# Substitutions in a nanobody against a bacterial nucleotidyltransferase domain

A surface that mixes exposed aromatic rings with charged side chains poses a double problem: a binder must cover the rings while giving nearby charges a partner or access to water. This largely helical site, on a bacterial polymerase beta nucleotidyltransferase domain-containing protein, was such a surface. All structures and effects described here were computed, and none was confirmed by experiment.

Target sequence: MDAAAHPALARLVALGGQDPDVLAVLLFGSRARGEASPESDIDVCLVLAGEPRSDLERAQKRLDYLAYSDLDVAVFQSLPLHIRSRVLKEGQVLFARDEEALYDVAFRTARAWEGFRHIHRQYLDEVSRG

Starting nanobody sequence: QVQLQESGGGLVQAGGSLRLSCAASGYAISRLRVGWYRQAPGKEREFVAAISLSGRTDYADSVKGRFTISRDNAKNTVYLQMNSLKPEDTAVYYCAALLRGRNFNMYWGQGTQVTVSS

Folding the sequences together gives this model.
């Protein structure tokens, strides 16, 4: 998807680019996978830069961005591990402040996912039976 | 697409050394985040070492000081030098590369067996 062709998305990307707390902005969900129709929802994920933040700080950042549009916005570091893995695997990077730092985030997520994936697979099997 | 070929595994006596190689094709290794993982029978695959695009290295605590990861861009190859090997290091060693195109993708080699005898 071309962010320039969607004004609300382009604005969020521009805000992220001006915000030193934001390392990257990703488009994810059906639009990122190329399955979208014109009426499909748009999901935006903010990857925050720097040292760990409290849950409250992450929630406030999310709320700050939700105030600028009706796009669905998530903070990467607040997402469960399996969702973080999906965002990186399926999402489209729209902005990245520091390519090396983004690779660090992606690598740490992939490393954590490799150590956790059998537990998550067992959980998904239990849910699908229910 | 990125293809990874591991080599250099084998049988070695405890205290010995081995050097694993991961040759990449289809993409320049200098543009990949490359790492090594290992999996012993009945255990989960675990992280061993990685080298960043800028050459910064990272190691699992269990191998720090004994293993060294390095990269040779001219040969499009990443190496894992394994010294002071212990029986606990016995595993299949996998090379993995993380590449950002439109999204992030992880590519895996086929693995190479390392067996450390006591």
């Amino acid at each position: 998807m071309d962010a320039a062709a969607h004004p609300a998305l382009a604005r969020l990307v521009a805000l992220g680019g001006q915000d030193p707390d934001v390392l990257a902005v990703l488009l994810f969900g059906s639009r990122a996978r190329g399955e979208a129709s014109p009426e499909s929802d748009i999901d935006v994920c903010l990857v925050l830069a720097g040292e760990p933040r409290s849950d409250l700080e992450r929630a406030q950042k999310r709320l700050d961005y939700l105030a600028y549009s009706d796009l669905d916005v998530a903070v990467f570091q607040s997402l469960p591990l399996h969702i973080r893995s999906r965002v990186l695997k399926e999402g489209q990077v729209l902005f990245a402040r520091d390519e090396e730092a983004l690779y660090d985030v992606a690598f740490r997520t992939a490393r954590a996912w490799e150590g956790f994936r059998h537990i998550h697979r067992q959980y998904l099997d239990e849910v699908s039976r229910g | 697409q990125v293809q990874l070929q591991e080599s250099g595994g084998g049988l070695v006596q405890a205290g010995g050394s081995l050097r694993l190689s991961c040759a990449a094709s289809g993409y320049a290794i200098s543009r990949l985040r490359v790492g090594w993982y290992r999996q012993a029978p009945g255990k989960e695959r675990e992280f061993v070492a990685a080298i960043s695009l800028s050459g910064r290295t990272d190691y699992a605590d269990s191998v720090k000081g004994r293993f060294t990861i390095s990269r040779d861009n001219a040969k499009n190859t990443v190496y894992l030098q394994m010294n002071s090997l212990k029986p606990e290091d016995t595993a299949v060693y996998y090379c993995a590369a993380l590449l950002r195109g439109r999204n992030f993708n992880m590519y895996w080699g086929q693995g190479t067996q390392v067996t450390v005898s006591s």

Numbering runs sequentially along each chain, without an antibody scheme. In the starting model, the nanobody's CDR2 loop met the target's Glu100 and Asp104, while CDR3 reached toward target residues Leu88 through Val93. All three CDRs touched the target's Tyr103, and framework residues extended the interface to its Glu114 and His118. Each variant was built on and compared with the best design so far, called the reference.

## Arg102→His + Phe104→Tyr

With Arg102→His + Phe104→Tyr in CDR3, the binder was predicted to hold the target more loosely. Its Arg102 had rested against the target's Gln92. Its Phe104 had nestled among the target's Leu88, Leu102, Tyr103 and Ala106, with a backbone hydrogen bond to Leu88. The variant could not be placed reliably, leaving its contacts unknown. A hydroxyl may have been unwelcome in that mostly nonpolar pocket, but the two substitutions could not be separated.

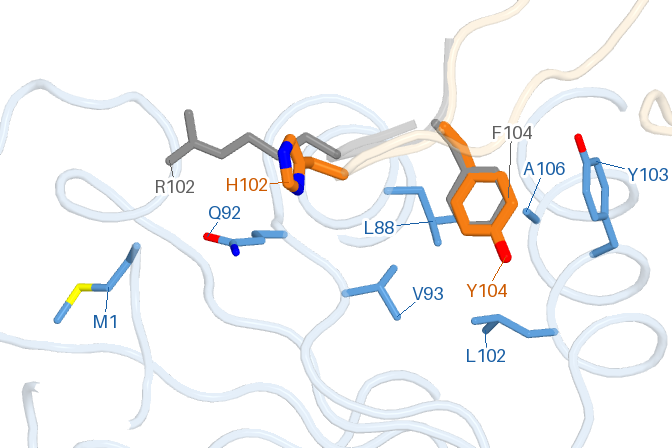
Arg102→His + Phe104→Tyr near the target's Leu88, Gln92 and Tyr103, with old side chains gray, new ones orange and target residues blue. Only one of the repeated predictions is pictured each time, with dashes for its possible hydrogen bonds; only those that persist from model to model count as bonds in the text.

## Arg102→Leu

Compared with the reference, Arg102→Leu produced looser predicted binding. The leucine formed a backbone hydrogen bond with the target's Val93, but the packing against Gln92 disappeared. Arginine's long, polar-tipped side chain may have suited that glutamine better than a short hydrocarbon branch did. Gaining a hydrogen bond evidently did not guarantee a better interface.

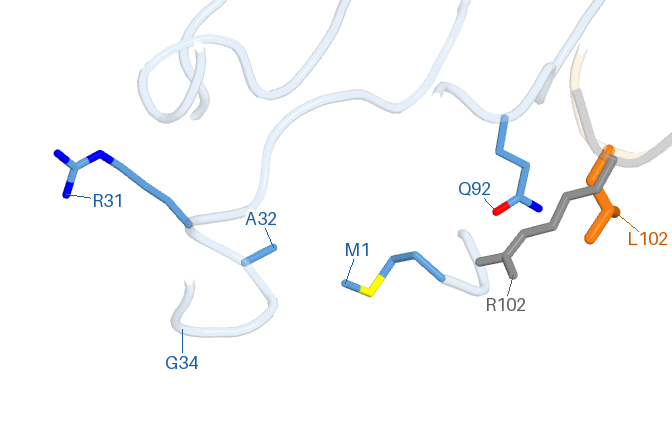
Arg102→Leu with the target's Gln92, Arg31 and Ala32.

## Ser52→Asn + Leu98→Val

Relative to the reference, Ser52→Asn + Leu98→Val was expected to bind far worse. Ser52 in CDR2 had hydrogen-bonded to the target's Glu100, and Leu98 in CDR3 had lain against its Tyr103, Ala106 and Phe107. No dependable pose emerged. Asparagine could have misplaced the hydrogen-bond donor, valine could have been too short to reach the rings, or both.

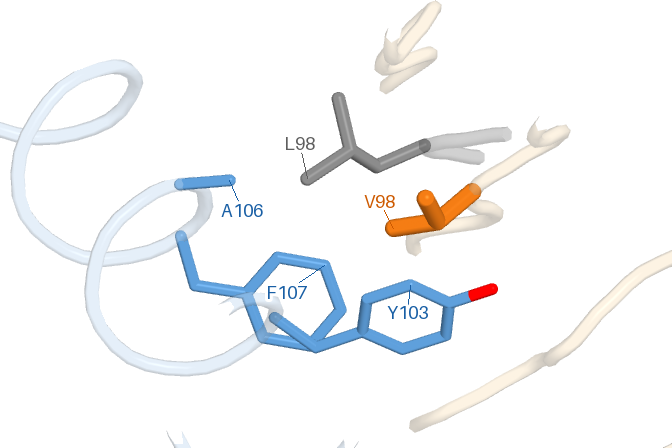
Leu98→Val beside the target's Tyr103, Ala106 and Phe107.

## Ser54→Phe + Arg56→Tyr

The modelled effect of Ser54→Phe + Arg56→Tyr was a large reduction in binding. In CDR2, Ser54 had hydrogen-bonded to the target's Glu100, and Arg56 had formed salt bridges with Glu100 and Asp104. The variant's position was uncertain, but the chemistry suggested a cause. Phenylalanine has no side-chain donor and tyrosine no positive charge, so together they probably left this acidic patch short of partners.

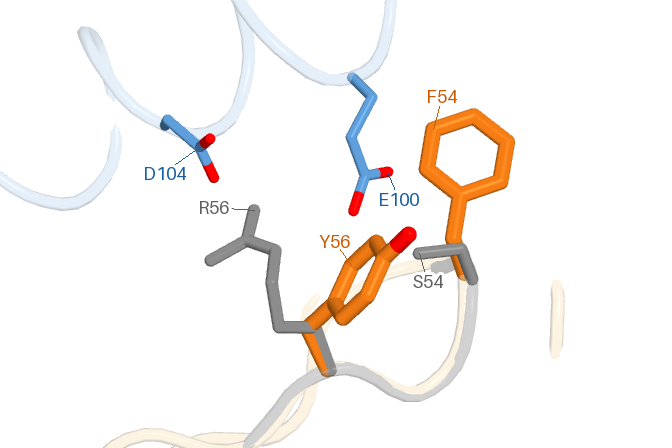
Ser54→Phe + Arg56→Tyr laid onto the reference pose, beside the target's Glu100 and Asp104.

## Asn103→Tyr

Once Asn103→Tyr was introduced, the binder's predicted grip loosened. This CDR3 asparagine had packed against the target's Lys89 and hydrogen-bonded to its backbone. With tyrosine, the complex had no trustworthy arrangement. A compact amide can approach a backbone closely, whereas tyrosine carries its polar group beyond a rigid ring, perhaps too far out to preserve the bond.

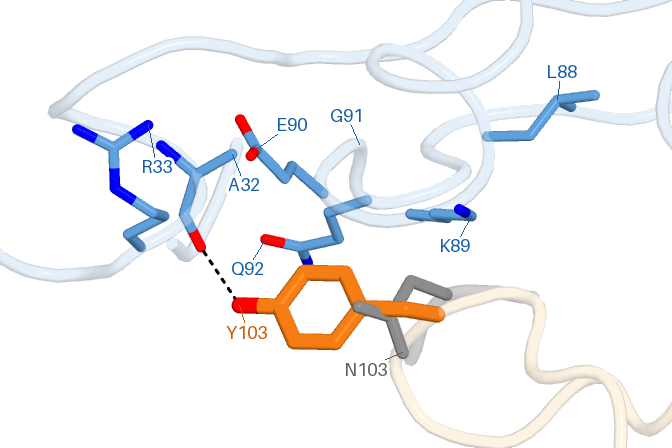
The binder's Asn103→Tyr near the target's Leu88, Lys89 and Glu90.

## Leu98→Glu

Set against the reference, Leu98→Glu gave much weaker computed binding. Leucine's contacts with the target's Tyr103, Ala106 and Phe107 gave way to an unresolved pose. Burying a carboxylate there would strip away its water without supplying a countercharge, a plausible reason for the loss.

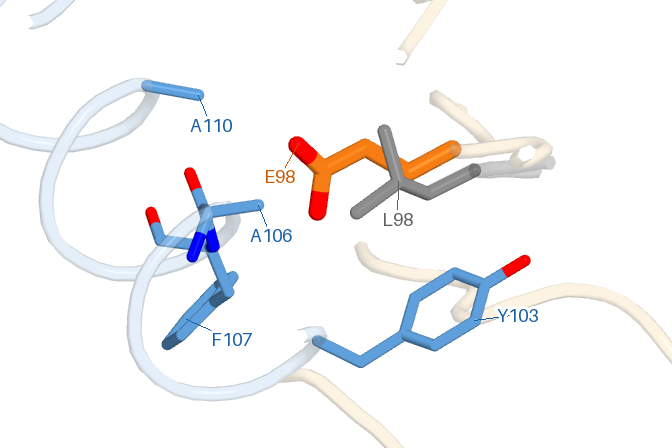
Leu98→Glu among the target's Tyr103, Ala106, Phe107 and Ala110.

## Arg33→Lys + Leu99→Gln

Arg33→Lys + Leu99→Gln was predicted to bind about as well as the reference, and was not retained. In CDR1, lysine reproduced arginine's packing on the target's Tyr103 and Phe107 and its salt bridge with Asp104. Both residues offer an aliphatic stem and a positive tip, which probably made them interchangeable. Binder position 99 only grazed the target's Tyr103, whether leucine or glutamine. The binder's Met106 gained contact with the target's Phe107, without evident net benefit.

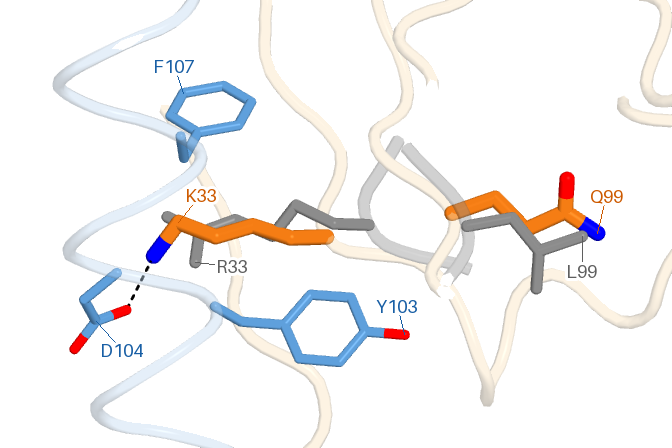
Arg33→Lys + Leu99→Gln with the target's Tyr103, Asp104 and Phe107.

## Leu98→Phe

The effect of Leu98→Phe, judged against the reference, was a steep fall in predicted binding, with no credible pose. Phenylalanine kept the nonpolar character with which leucine had met the target's Tyr103, Ala106 and Phe107, but added a broad, rigid ring. Taken with the glutamate result, this suggested that the position required the right shape as well as hydrophobicity.

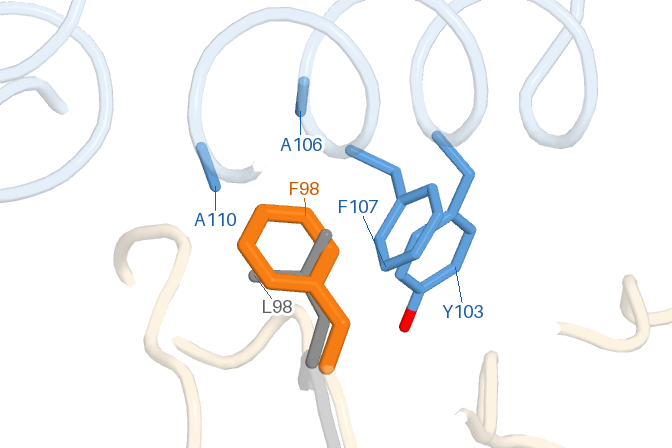
Leu98→Phe beside the target's Tyr103, Ala106, Phe107 and Ala110.

## Phe104→Leu

Carrying Phe104→Leu, the binder was expected to attach more loosely. The ring had occupied the pocket lined by the target's Leu88, Leu102, Tyr103 and Ala106, and the leucine variant could not be positioned with confidence. Leucine is also nonpolar, but it is smaller and lacks a flat face, so it may have filled the pocket incompletely.

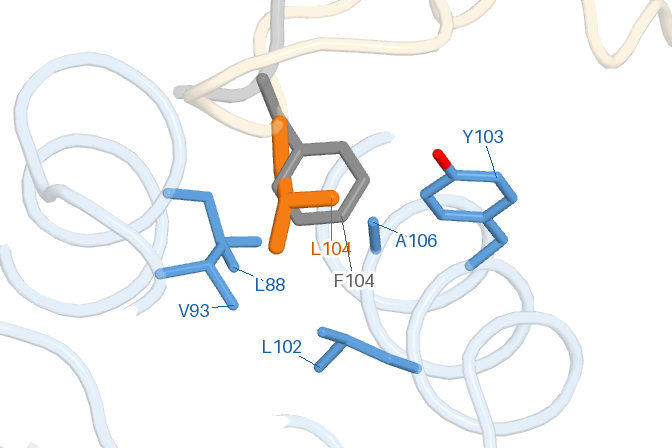
Phe104→Leu among the target's Leu88, Val93, Leu102, Tyr103 and Ala106.

## Ser52→Asp + Leu53→Phe

Compared with the reference, Ser52→Asp + Leu53→Phe yielded looser modelled binding. These CDR2 neighbors had supplied a hydrogen bond to the target's Glu100 and packing on its Tyr103, respectively. Their replacements' contacts could not be established. Aspartate would exchange a donor for a negative charge beside a glutamate, making repulsion plausible, although the phenylalanine's contribution remained unknown.

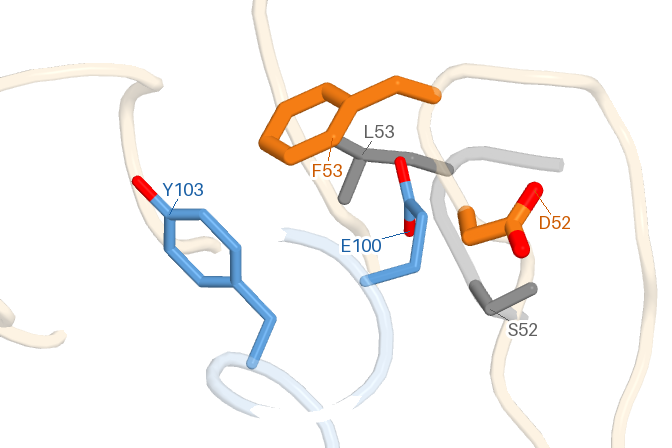
Ser52→Asp + Leu53→Phe beside the target's Glu100 and Tyr103.

## Ala50→Phe + Leu98→Arg

Relative to the reference, Ala50→Phe + Leu98→Arg was predicted to bind much worse. Ala50 in CDR2 and Leu98 had both touched the target's Phe107, and no convincing pose survived their replacement. Added bulk may have crowded that ring, while arginine brought charge to a nonpolar contact. Neither substitution could be blamed alone, though every variant lacking Leu98 had suffered a large predicted loss.

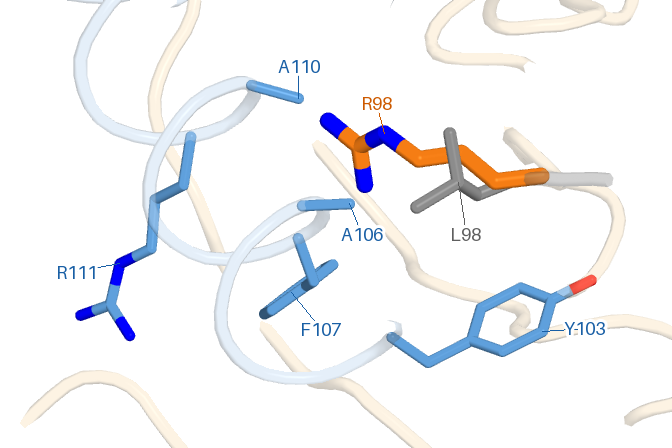
Leu98→Arg laid onto the reference pose, near the target's Tyr103, Ala106, Phe107 and Arg111.

## Leu53→Trp

The computed effect of Leu53→Trp was an improvement in binding, and this variant became the reference. Leucine had touched only the target's Tyr103. Tryptophan also packed against Glu99 and Glu100 and hydrogen-bonded to Glu100. An indole combines a broad face with an NH donor, which may have suited this boundary between aromatic and acidic residues.

The pose also shifted. The binder's Tyr37 gained hydrogen bonds to the target backbone at Phe107 and Arg108, and its Arg33 added packing on Asp104. Meanwhile, its Phe47 left the target's Arg111, and its Arg100 lost packing on Val93 and a backbone hydrogen bond to Tyr103. The gain therefore could not be assigned to the indole's own contacts alone.

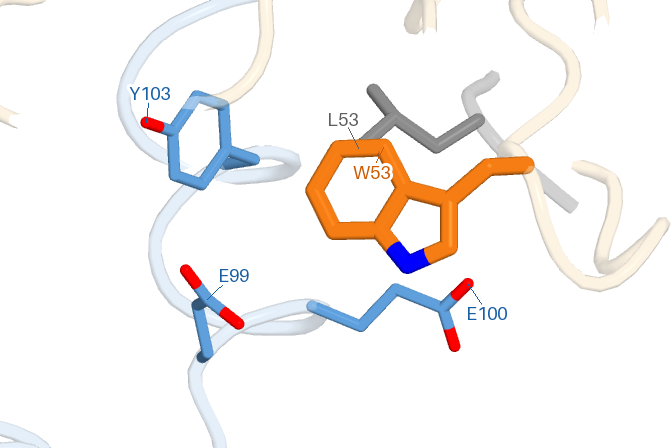
Leu53→Trp with the target's Glu99, Glu100 and Tyr103.

## Phe104→Tyr

When Phe104→Tyr was added to the Trp53 reference, predicted binding became far looser. Phenylalanine had been surrounded by the target's Leu88, Val93, Leu102, Tyr103 and Ala106, whereas the tyrosine variant had no reliable placement. This time the hydroxyl was the only difference, and it probably lacked room or a polar partner. Together with the leucine result, this pointed to a pocket suited to an unadorned aromatic ring.

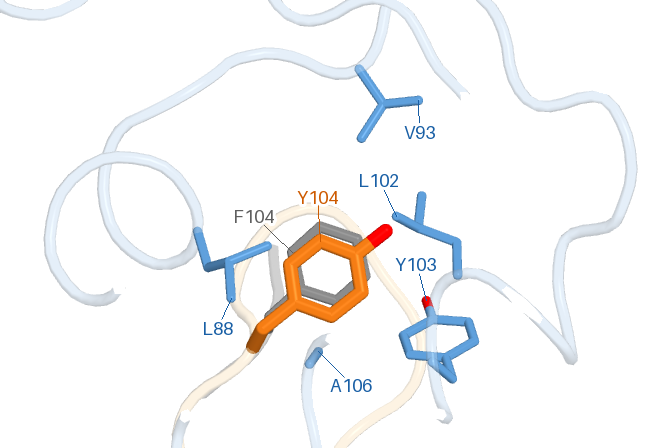
Phe104→Tyr among the target's Leu88, Val93, Leu102, Tyr103 and Ala106.

## Arg33→Tyr + Arg100→Leu

Measured against the reference's prediction, Arg33→Tyr + Arg100→Leu produced tighter computed binding, and both substitutions were carried forward. Tyr33 preserved the packing on the target's Tyr103, Asp104 and Phe107, with a hydrogen bond to Asp104 replacing the salt bridge. In CDR3, Leu100 gave up arginine's salt bridge to the target's Glu99 and packed on Tyr103 instead. The binder's Leu99 also gained a backbone hydrogen bond to that tyrosine.

Exposed salt bridges often contribute little because water competes for both charges. Better coverage of the target's rings may have outweighed their loss, though the individual contributions were not isolated.

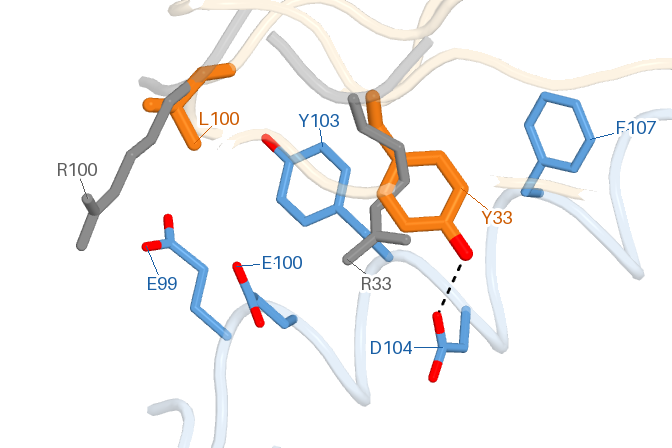
Arg33→Tyr + Arg100→Leu with the target's Glu99, Tyr103, Asp104 and Phe107.

## Trp53→Leu + Gly101→Glu

Relative to the reference, Trp53→Leu + Gly101→Glu was predicted to bind better, and it became the new reference. The restored Leu53 touched only the target's Tyr103, giving up tryptophan's contacts with Glu99 and Glu100. In CDR3, Gly101 had made a backbone hydrogen bond to the target's Tyr103, while Glu101 had no persistent partner.

These local losses did not explain the gain. Elsewhere, the binder's Phe47 and Asp58 regained packing and a salt bridge, respectively, with the target's Arg111. Its Tyr37 left the target's Phe107 and Arg108 for Glu114. The binder may have settled more favorably along the helix, but neither substitution was tested alone in this background.

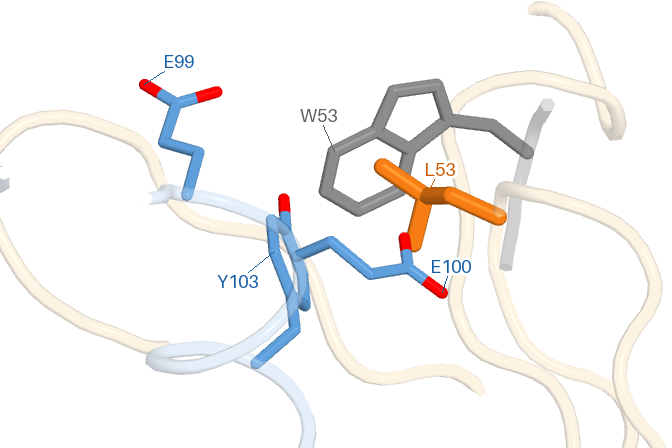
Trp53→Leu beside the target's Glu99, Glu100 and Tyr103.

## Arg33→Tyr + Arg100→Leu + Gly101→Glu

The best design overall differed from the start by these three substitutions. It was predicted to bind far better, with a confidently modelled interface.

Final sequence: QVQLQESGGGLVQAGGSLRLSCAASGYAISRLYVGWYRQAPGKEREFVAAISLSGRTDYADSVKGRFTISRDNAKNTVYLQMNSLKPEDTAVYYCAALLLERNFNMYWGQGTQVTVSS

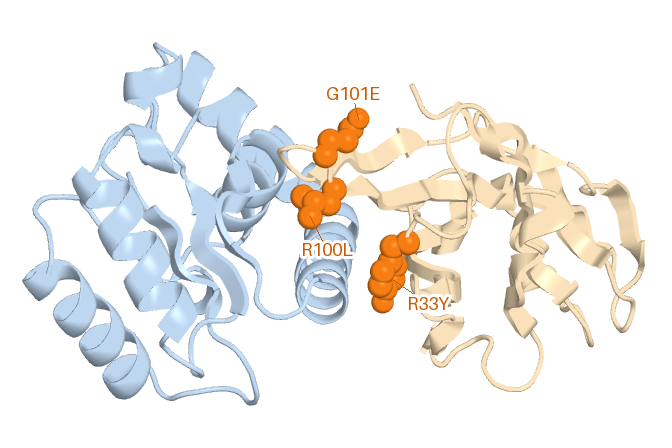
The final complex, with the target pale blue, the binder pale orange and side chains that differ from the start as orange spheres.

## What the predictions favored

The predictions favored close coverage of the target's Tyr103 and Phe107. Binder position 98 called for leucine, and variants carrying smaller, aromatic or charged replacements all fared much worse. Position 104 called for phenylalanine in the pocket beside the target's Leu88, with neither leucine nor tyrosine an adequate substitute. The binder's Tyr33 and Leu100 were favored as a pair. Position 53 accepted leucine or tryptophan, with the preference possibly depending on the surrounding sequence.

Around that core, the favored designs kept small hydroxyl donors at binder positions 52 and 54 for the target's Glu100, and Arg56 for both Glu100 and Asp104. The binder's Arg102 and Asn103 suited the target's Gln92 and Lys89. In the final model, the binder's Asp58 and Arg45 also paired with the target's Arg111 and Glu114, although neither was varied.

The predictions argued against putting charge or a hydroxyl into the tightly fitted nonpolar positions. Less directly, from paired substitutions, they discouraged crowding the target's Phe107 or facing its acidic patch with a carboxylate or with rings in place of the binder's Ser54 and Arg56.